# A nanobody against a TetR family regulator

The target is a TetR family transcriptional regulator from Enterobacterales, possibly a single domain of it.

Target sequence: MVRRTKEAALETREQILDAAEWCFRTQGISGTTLEMIANRAHCTRGAIYWHFREQTDILQAVLKRGQWDLLDHLEALTHSSTEVIASLRTCLVSGLLEIQANTSKRHSLEILSCRCEFSQDQARFLTLQCEELTRMMALLRTLLEHAQASGELREGLCLNSAAALMGYTLVGALRVHLIQPGVSDIERDVMAALDIVFSAITR

Starting nanobody binder, numbered sequentially along the chain: QVQLQESGGGLVQAGGSLRLSCVASGRDFEFDVVVWFRQAPGKERKFVAAIGADVSFDAESVKGRFTISRDNAKNTVHLQMNSLKPEDTAVYYCHSYDFKTKEGYWGKGTQVTVSS

Modelled complex:
Amino acid sequence: MVRRTKEAALETREQILDAAEWCFRTQGISGTTLEMIANRAHCTRGAIYWHFREQTDILQAVLKRGQWDLLDHLEALTHSSTEVIASLRTCLVSGLLEIQANTSKRHSLEILSCRCEFSQDQARFLTLQCEELTRMMALLRTLLEHAQASGELREGLCLNSAAALMGYTLVGALRVHLIQPGVSDIERDVMAALDIVFSAITR
Amino acid sequence: QVQLQESGGGLVQAGGSLRLSCVASGRDFEFDVVVWFRQAPGKERKFVAAIGADVSFDAESVKGRFTISRDNAKNTVHLQMNSLKPEDTAVYYCHSYDFKTKEGYWGKGTQVTVSS
């Protein structure tokens, strides 16, 4: 019983997170209640309170469970000095394949980027989204500066515009895929769009 | 016809080593991004490691223990797995993305079993 009780508690927490993930994806963050999560998880609100103080704790746990490491990998590349475009391409492709292969990461990214609403309850998560976008754009700009210094870029490029094109294409194509996964494909659509950007900016 | 074939799996004791190979036929994948994934029973596929031209990335759970490498003369990508743990038990799949055709290819997988 003690072993089963501890194991059952861990299963219940994961069941709550799975239910919450589904609710956040289908009803949005502001449209989700603890009652909806409890009903989906086949548990009581009391069981939820045993694991979590409030809905924002559940949301944070869902997002942490599916954290995507792309920005950390991009940052690591800024310390490298050669074959920058090939390295950046590899980093983006492997990161997108990770999203394709891992449902929790894909769902967490969908919730953060597509299911947040402007409201006082959601202000913290909007700030997080803006901070992640700002960090991504800065890393892309830095990598393109390195690529220019090593002679890998087409002459006459505006680096701000090239970084914007790459970042907007990644975010926009990925957003379409996250909203419509049955219509959009990571390899056929998202990666292909990025390949066009790489062709437009490289020597 | 493009085919990926994984090999090198098997049964090994904890702390041991295995070397997986992914061999492409039907095309050269010298410029592809090649990714190893693994899938434990009842779990989702998880990223293990990726390699492009000169850059590789590892999942945190295998950092320092697994090394991905490429032998273009043999059209092969390897995954050297050291210090194996029971939680590394899974089917290991390779995936190759072809930039020219914009298409990805999966191998059929190779079983790795790590006993305690």

All structures and effects on binding described here are computed predictions, not measurements.

## 1. Positions 33, 52, 95 and 97

If V33->R, G52->A, H95->K and Y97->F are introduced into the binder, binding is predicted to weaken greatly, and the starting design remains the parent sequence. The variant has no reliably modelled complex. In the parent, V33 lies against target T90 and V93, H95 hydrogen-bonds to target E187, and Y97 to target D195 and the E187 backbone. Placing a charge on an uncharged patch while disturbing these bonds could explain the loss, but no single substitution can be blamed.

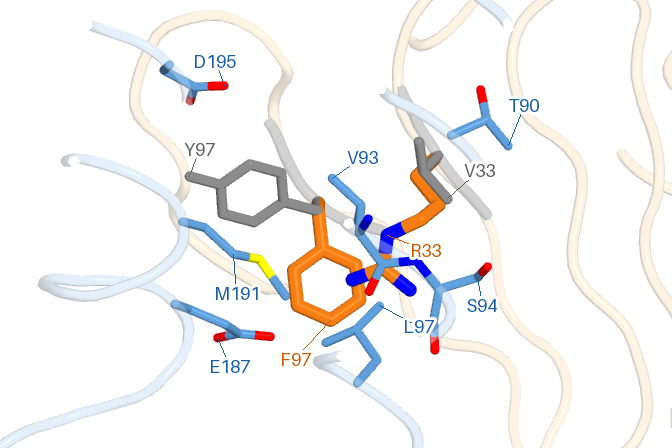
V33->R and Y97->F, overlaid on the parent's pose near target T90, V93, E187 and D195, with old side chains gray, new ones orange and target residues blue. In every panel, a dashed line is a polar contact in that particular model; the text counts only contacts that most of the models share.

## 2. Positions 53 and 56

With A53->R and S56->T in CDR2, the binder is predicted to hold the target more tightly, and both are carried forward. A53 only grazes target T90, whereas the long, positive arginine forms a salt bridge with E83 in a target loop. Neither residue at binder position 56 makes a lasting contact, so the charge pair is the likelier source of the gain.

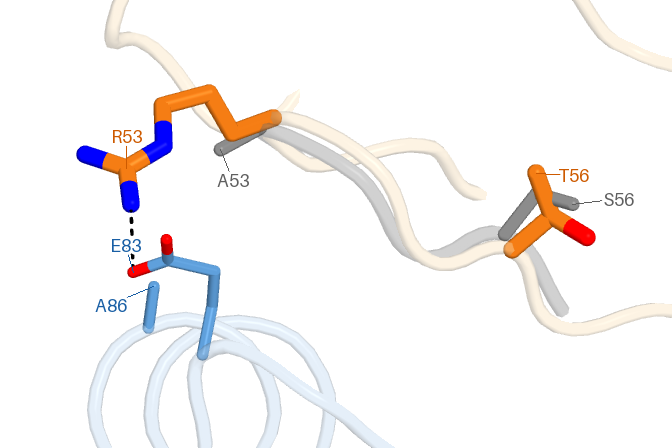
A53->R and S56->T, with target E83 and A86.

## 3. Positions 52 and 99

Predicted binding after G52->L and F99->Y is worse than that of the parent sequence, which stands. Leucine reaches target A86 and R89, but tyrosine gives up the phenylalanine's contacts with target R89 and V93 and lies against D195 instead. Binder V55 and F57 also lose target T90. These losses along the helix may outweigh the new contacts.

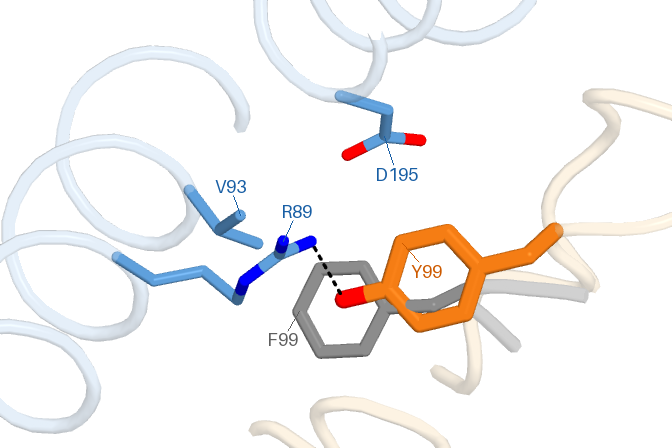
F99->Y, with target R89, V93 and D195.

## 4. Positions 33 and 99

If V33->I and F99->L are introduced, binding is expected to improve, and this variant becomes the parent sequence. In CDR1, isoleucine keeps the valine's contacts with target T90 and V93 while adding a little nonpolar bulk. In CDR3, leucine keeps target R89 but lets go of V93. Binder E44, in the framework, gains a hydrogen bond to target S104. The two aliphatic side chains may fit together better, though the contacts offer no clear explanation.

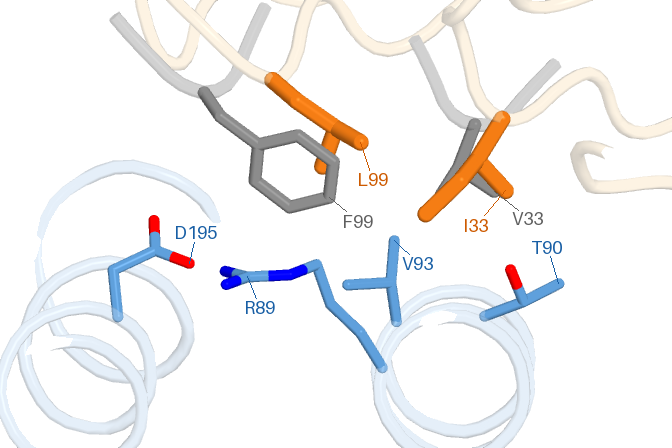
V33->I and F99->L, with target R89, T90, V93 and D195.

## 5. Positions 52, 58, 97 and 104

With G52->F, D58->E, Y97->E and G104->R, the binder is predicted to hold the target far more loosely, and the parent is kept. No dependable placement emerges. Y97->E is a plausible cause, since it replaces a ring lying against target V93, E187 and M191 with a negative charge near the acidic E187 and D195. The other three positions make only marginal contact in the parent, although replacing either glycine could crowd the interface.

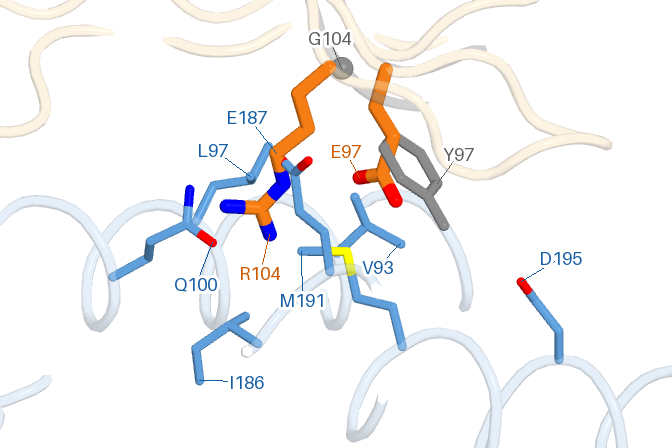
Y97->E and G104->R, overlaid on the parent's pose near target V93, E187, M191 and D195.

## 6. Positions 50 and 52

Predicted binding after A50->L and G52->H is far worse than that of the parent, so neither is retained. The complex cannot be modelled with confidence. Binder A50 and G52 just brush target S94 and T90, respectively. A light contact need not mean spare room, and one or both larger side chains may push the binder off this helix.

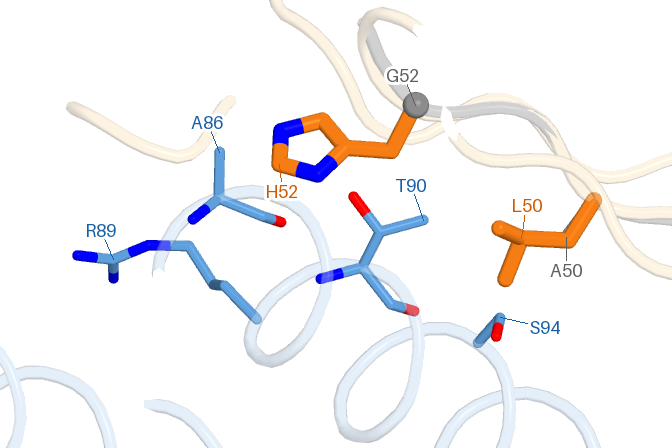
G52->H and A50->L, overlaid on the parent's pose near target A86, R89, T90 and S94.

## 7. Positions 50 and 57

If A50->L and F57->Y are introduced, binding is predicted to weaken greatly, and the parent stays. The variant's placement is uncertain. Binder F57 sits against target H73, L77, T90 and C91, a largely nonpolar site that may accommodate a hydroxyl poorly. A50->L is shared with variant 6 and is also suspect, but neither substitution is tested alone.

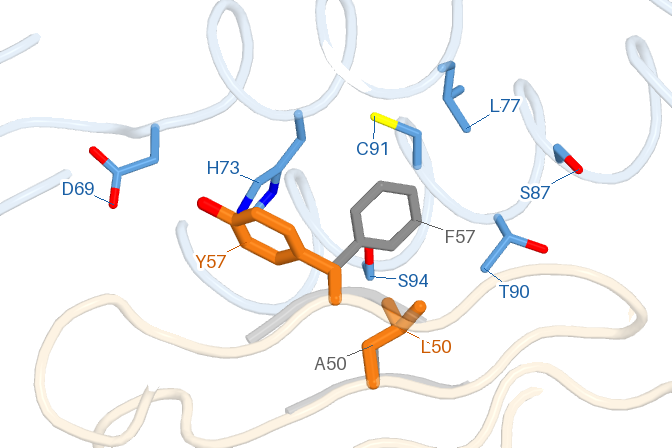
F57->Y and A50->L, overlaid on the parent's pose near target H73, L77, T90, C91 and S94.

## 8. Positions 51, 54, 57 and 97

With I51->V, D54->N, F57->Y and Y97->F, predicted binding is much looser, and the parent is unchanged. Binder Y57 hydrogen-bonds to target H73 but abandons L77, T90 and C91, which suggests that a polar bond is a poor exchange for that packing. F97 keeps the tyrosine's ring contacts, and V51 remains marginal. N54 removes a like-charge pairing with target E83, but any benefit is hidden in the overall loss.

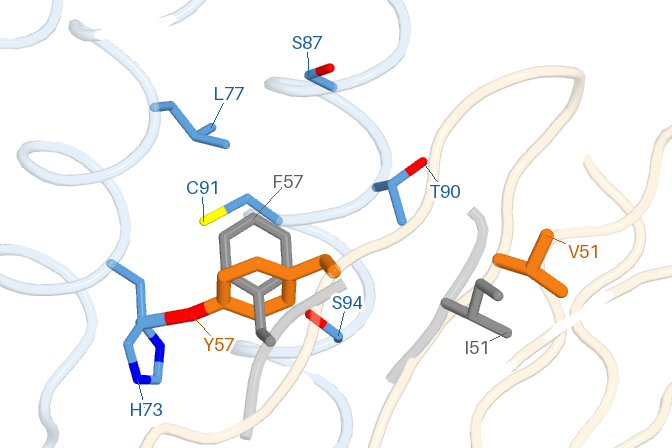
F57->Y and I51->V, with target H73, L77, T90 and C91.

## 9. Positions 31, 52, 57 and 102

Predicted binding after F31->D, G52->Y, F57->L and K102->N is better than that of the parent, and all four are carried forward. Where glycine offered almost nothing, Y52 spreads its ring across target A86, R89 and T90. The smaller L57 releases target H73 and L77 but keeps T90 and C91. N102 touches target A192 and hydrogen-bonds to D195, which the lysine merely rested against in the parent. Binder position 31 stays out of contact.

Fuller coverage of the helix and the new hydrogen bond may both help, although their shares cannot be separated.

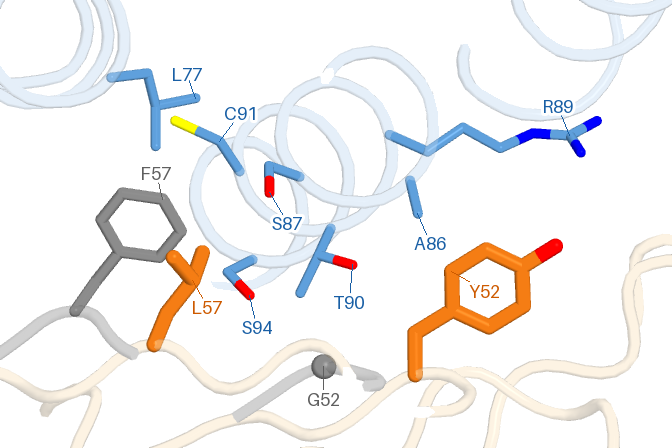
F57->L and G52->Y, with target A86, R89, T90 and C91.

## 10. Positions 52 and 57

If Y52->R and L57->K are introduced, binding is expected to weaken greatly, and variant 9 remains the parent. No trustworthy complex is obtained. Arginine would bring a positive charge close to target R89, and lysine would put another against the uncharged T90 and C91. Repulsion and the cost of burying a charge are both plausible causes.

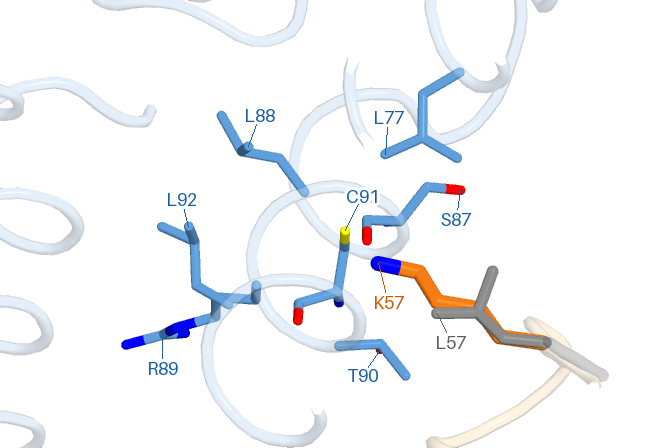
L57->K, overlaid on the parent's pose near target L77, S87, T90 and C91.

## 11. Positions 28 and 29

With D28->N and F29->I, the binder is predicted to hold the target about as well as the parent, which is retained. These CDR1 positions make no persistent target contact before or after. That probably explains why removing a charge and an aromatic ring matters so little.

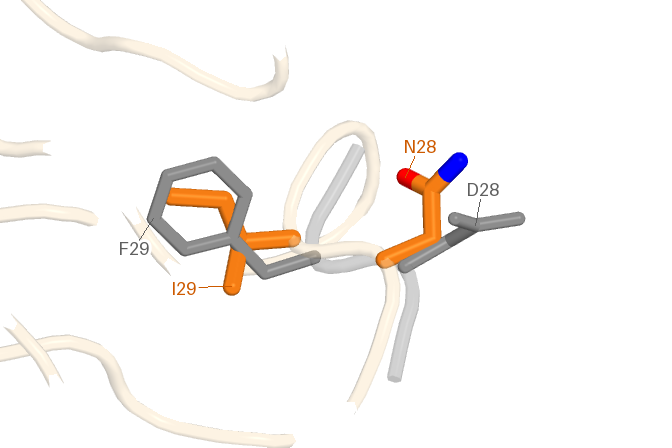
D28->N and F29->I, with no target residue near enough to be drawn.

## 12. Positions 52 and 57

Predicted binding after Y52->T and L57->D is worse than that of the parent, and both are dropped. Threonine hydrogen-bonds to target T90 but no longer covers A86 and R89. Aspartate leaves target T90 and C91 for a hydrogen bond with H73, much as tyrosine does in variant 8. Small polar groups appear unable to replace the lost packing.

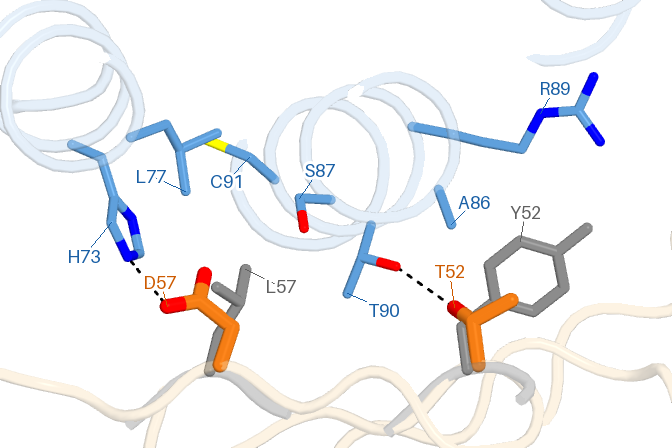
L57->D and Y52->T, with target H73, A86, R89, T90 and C91.

## 13. Positions 52 and 97

If Y52->W and Y97->R are introduced, binding is predicted to weaken, so the parent stands. Tryptophan keeps target A86 and R89 but loses T90. Arginine preserves the tyrosine's contacts with target V93, E187 and M191 and forms salt bridges with E187 and D195, while binder N102 loses its hydrogen bond to D195. The contacts look favorable and do not fully explain the result. A flexible, charged chain may suit this partly nonpolar site less well than a ring.

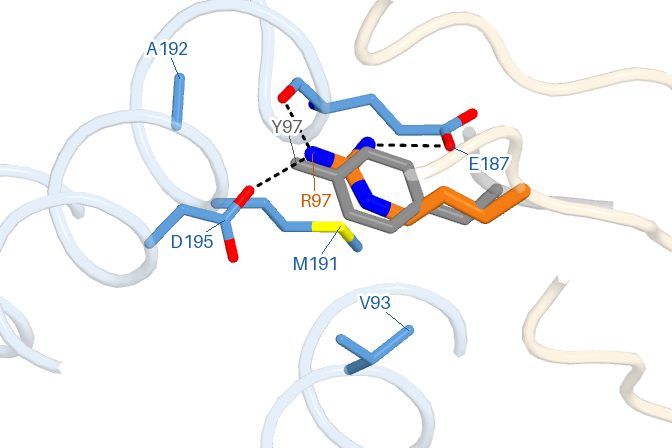
Y97->R, with target V93, E187, M191 and D195.

## 14. Positions 52 and 55

With Y52->T and V55->I, the binder is predicted to hold the target more loosely, and neither is kept. T52 again trades broad coverage of the helix for a hydrogen bond to target T90. I55 retains target E83 and S87 but loses A86, so neither position now covers that residue. Since variant 12 also carries Y52->T, the missing ring is a likely contributor.

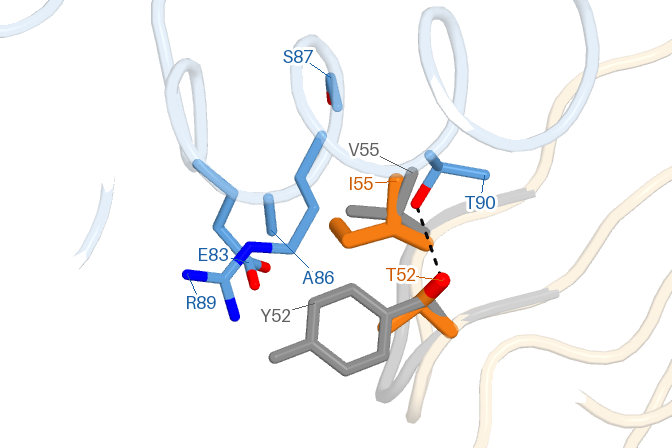
V55->I and Y52->T, with target E83, A86, S87, R89 and T90.

## 15. Positions 33, 55, 102 and 104

Predicted binding after I33->Y, V55->K, N102->Q and G104->R is far worse than that of the parent, which remains in place. The variant finds no convincing docked position. Tyrosine may be too large where I33 meets target R89, T90 and V93. Lysine could pair with target E83 but would replace compact packing against A86 and S87. Glutamine lengthens the hydrogen-bond partner of target D195, and arginine adds bulk near E187. Any of these could contribute.

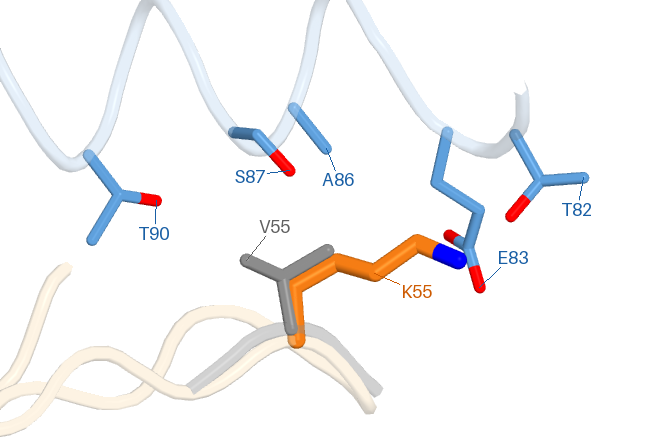
V55->K, overlaid on the parent's pose near target E83, A86 and S87.

## 16. Positions 52 and 102

If Y52->W and N102->H are introduced, binding is expected to stay about the same, and the parent is kept. Tryptophan covers target A86 and R89, though not T90. Histidine preserves the asparagine's contact with target A192 and its hydrogen bond to D195. Because W52 is tolerated here, Y97->R becomes the likelier liability in variant 13, unless histidine is offsetting a cost of tryptophan.

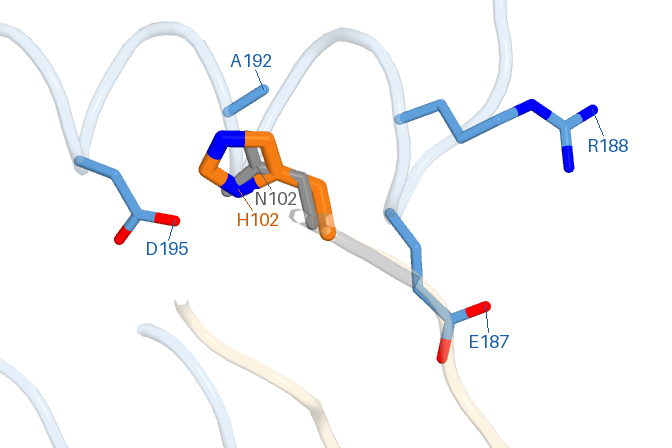
N102->H, with target E187, R188, A192 and D195.

## 17. Positions 33, 99, 102 and 104

With I33->V, L99->F, N102->L and G104->N, predicted binding is far looser, and the parent stays. The binder adopts a different pose: V33 moves to target S94, F99 to H73 and S94, and L102 to H73 and A76, while N104 brushes L77 and S87. Leucine cannot supply the side-chain hydrogen bond to target D195, and the first two substitutions undo variant 4. Both factors may disfavor the original arrangement.

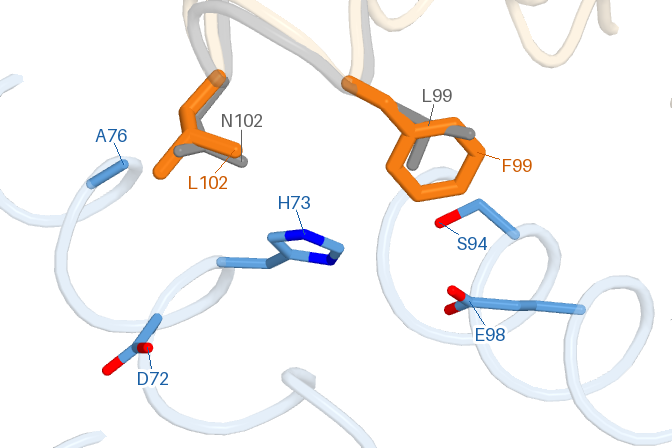
N102->L and L99->F, with the parent overlaid on the new pose near target H73, A76 and S94.

## 18. Positions 52 and 102

Predicted binding after Y52->V and N102->P is far worse than that of the parent, and both are discarded. Valine reaches only target A86, leaving R89 and T90. Proline still touches target A192, but it cannot donate a hydrogen bond to D195 and may constrain CDR3. Binder R45 and F47 also lose contacts with target N102 and E98. Gains elsewhere, including a restored salt bridge from binder R53 to target E83, apparently do not compensate.

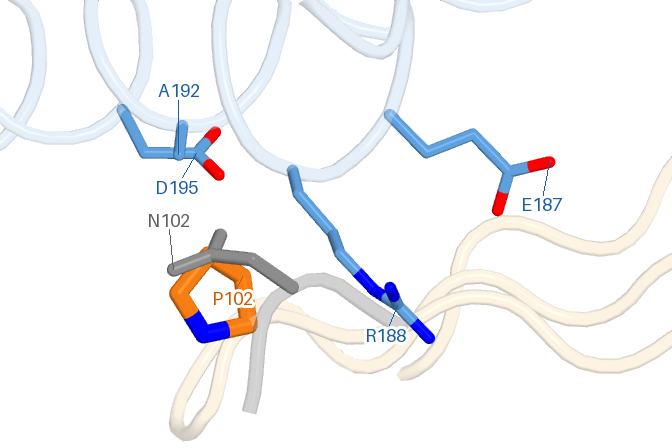
N102->P, with target E187, R188, A192 and D195.

## What the target favors

The best design is variant 9, which is predicted to bind far better than the starting nanobody and has a confidently modelled interface. It carries F31->D, V33->I, G52->Y, A53->R, S56->T, F57->L, F99->L and K102->N.

Final sequence: QVQLQESGGGLVQAGGSLRLSCVASGRDFEDDIVVWFRQAPGKERKFVAAIYRDVTLDAESVKGRFTISRDNAKNTVHLQMNSLKPEDTAVYYCHSYDLKTNEGYWGKGTQVTVSS

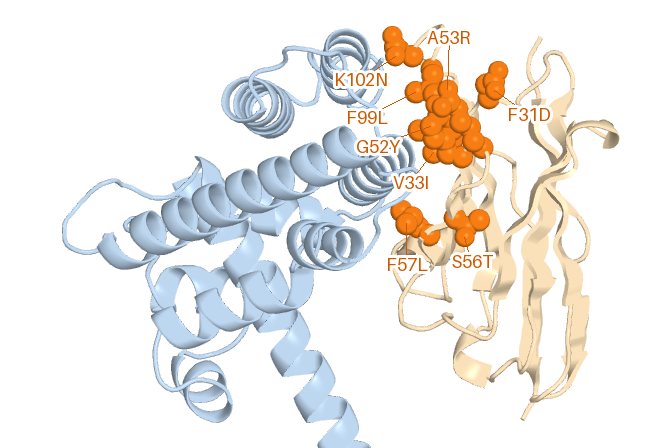
The whole final complex, with the target pale blue, the binder pale orange and the side chains that differ from the start as orange spheres.

The predictions favor uncharged packing along the target helix from A86 to E98. The binder supplies it with a large aromatic residue at 52, tyrosine or possibly tryptophan, and with the aliphatic I33, V35, V55 and L57. Framework F37 and F47 continue this surface, and E44 and R45 hydrogen-bond to target residues 102 to 104. Binder R53 arrives with a predicted gain, but its salt bridge to target E83 is not a steady feature of the final model.

Around target E187, M191 and D195, the predictions favor H95, the ring and hydroxyl of Y97, and a hydrogen-bond donor such as asparagine or histidine at binder position 102.

They weigh against charges at binder positions 33, 57 and 97, leucine at 50, and replacement of G104. They also disfavor shrinking Y52, removing the donor at 102, and exchanging the packing at 57 for a hydrogen bond to target H73. Every variant combines substitutions, so these preferences are inferences. Their most consistent theme is that new polar bonds do not make up for lost packing on this target's helices.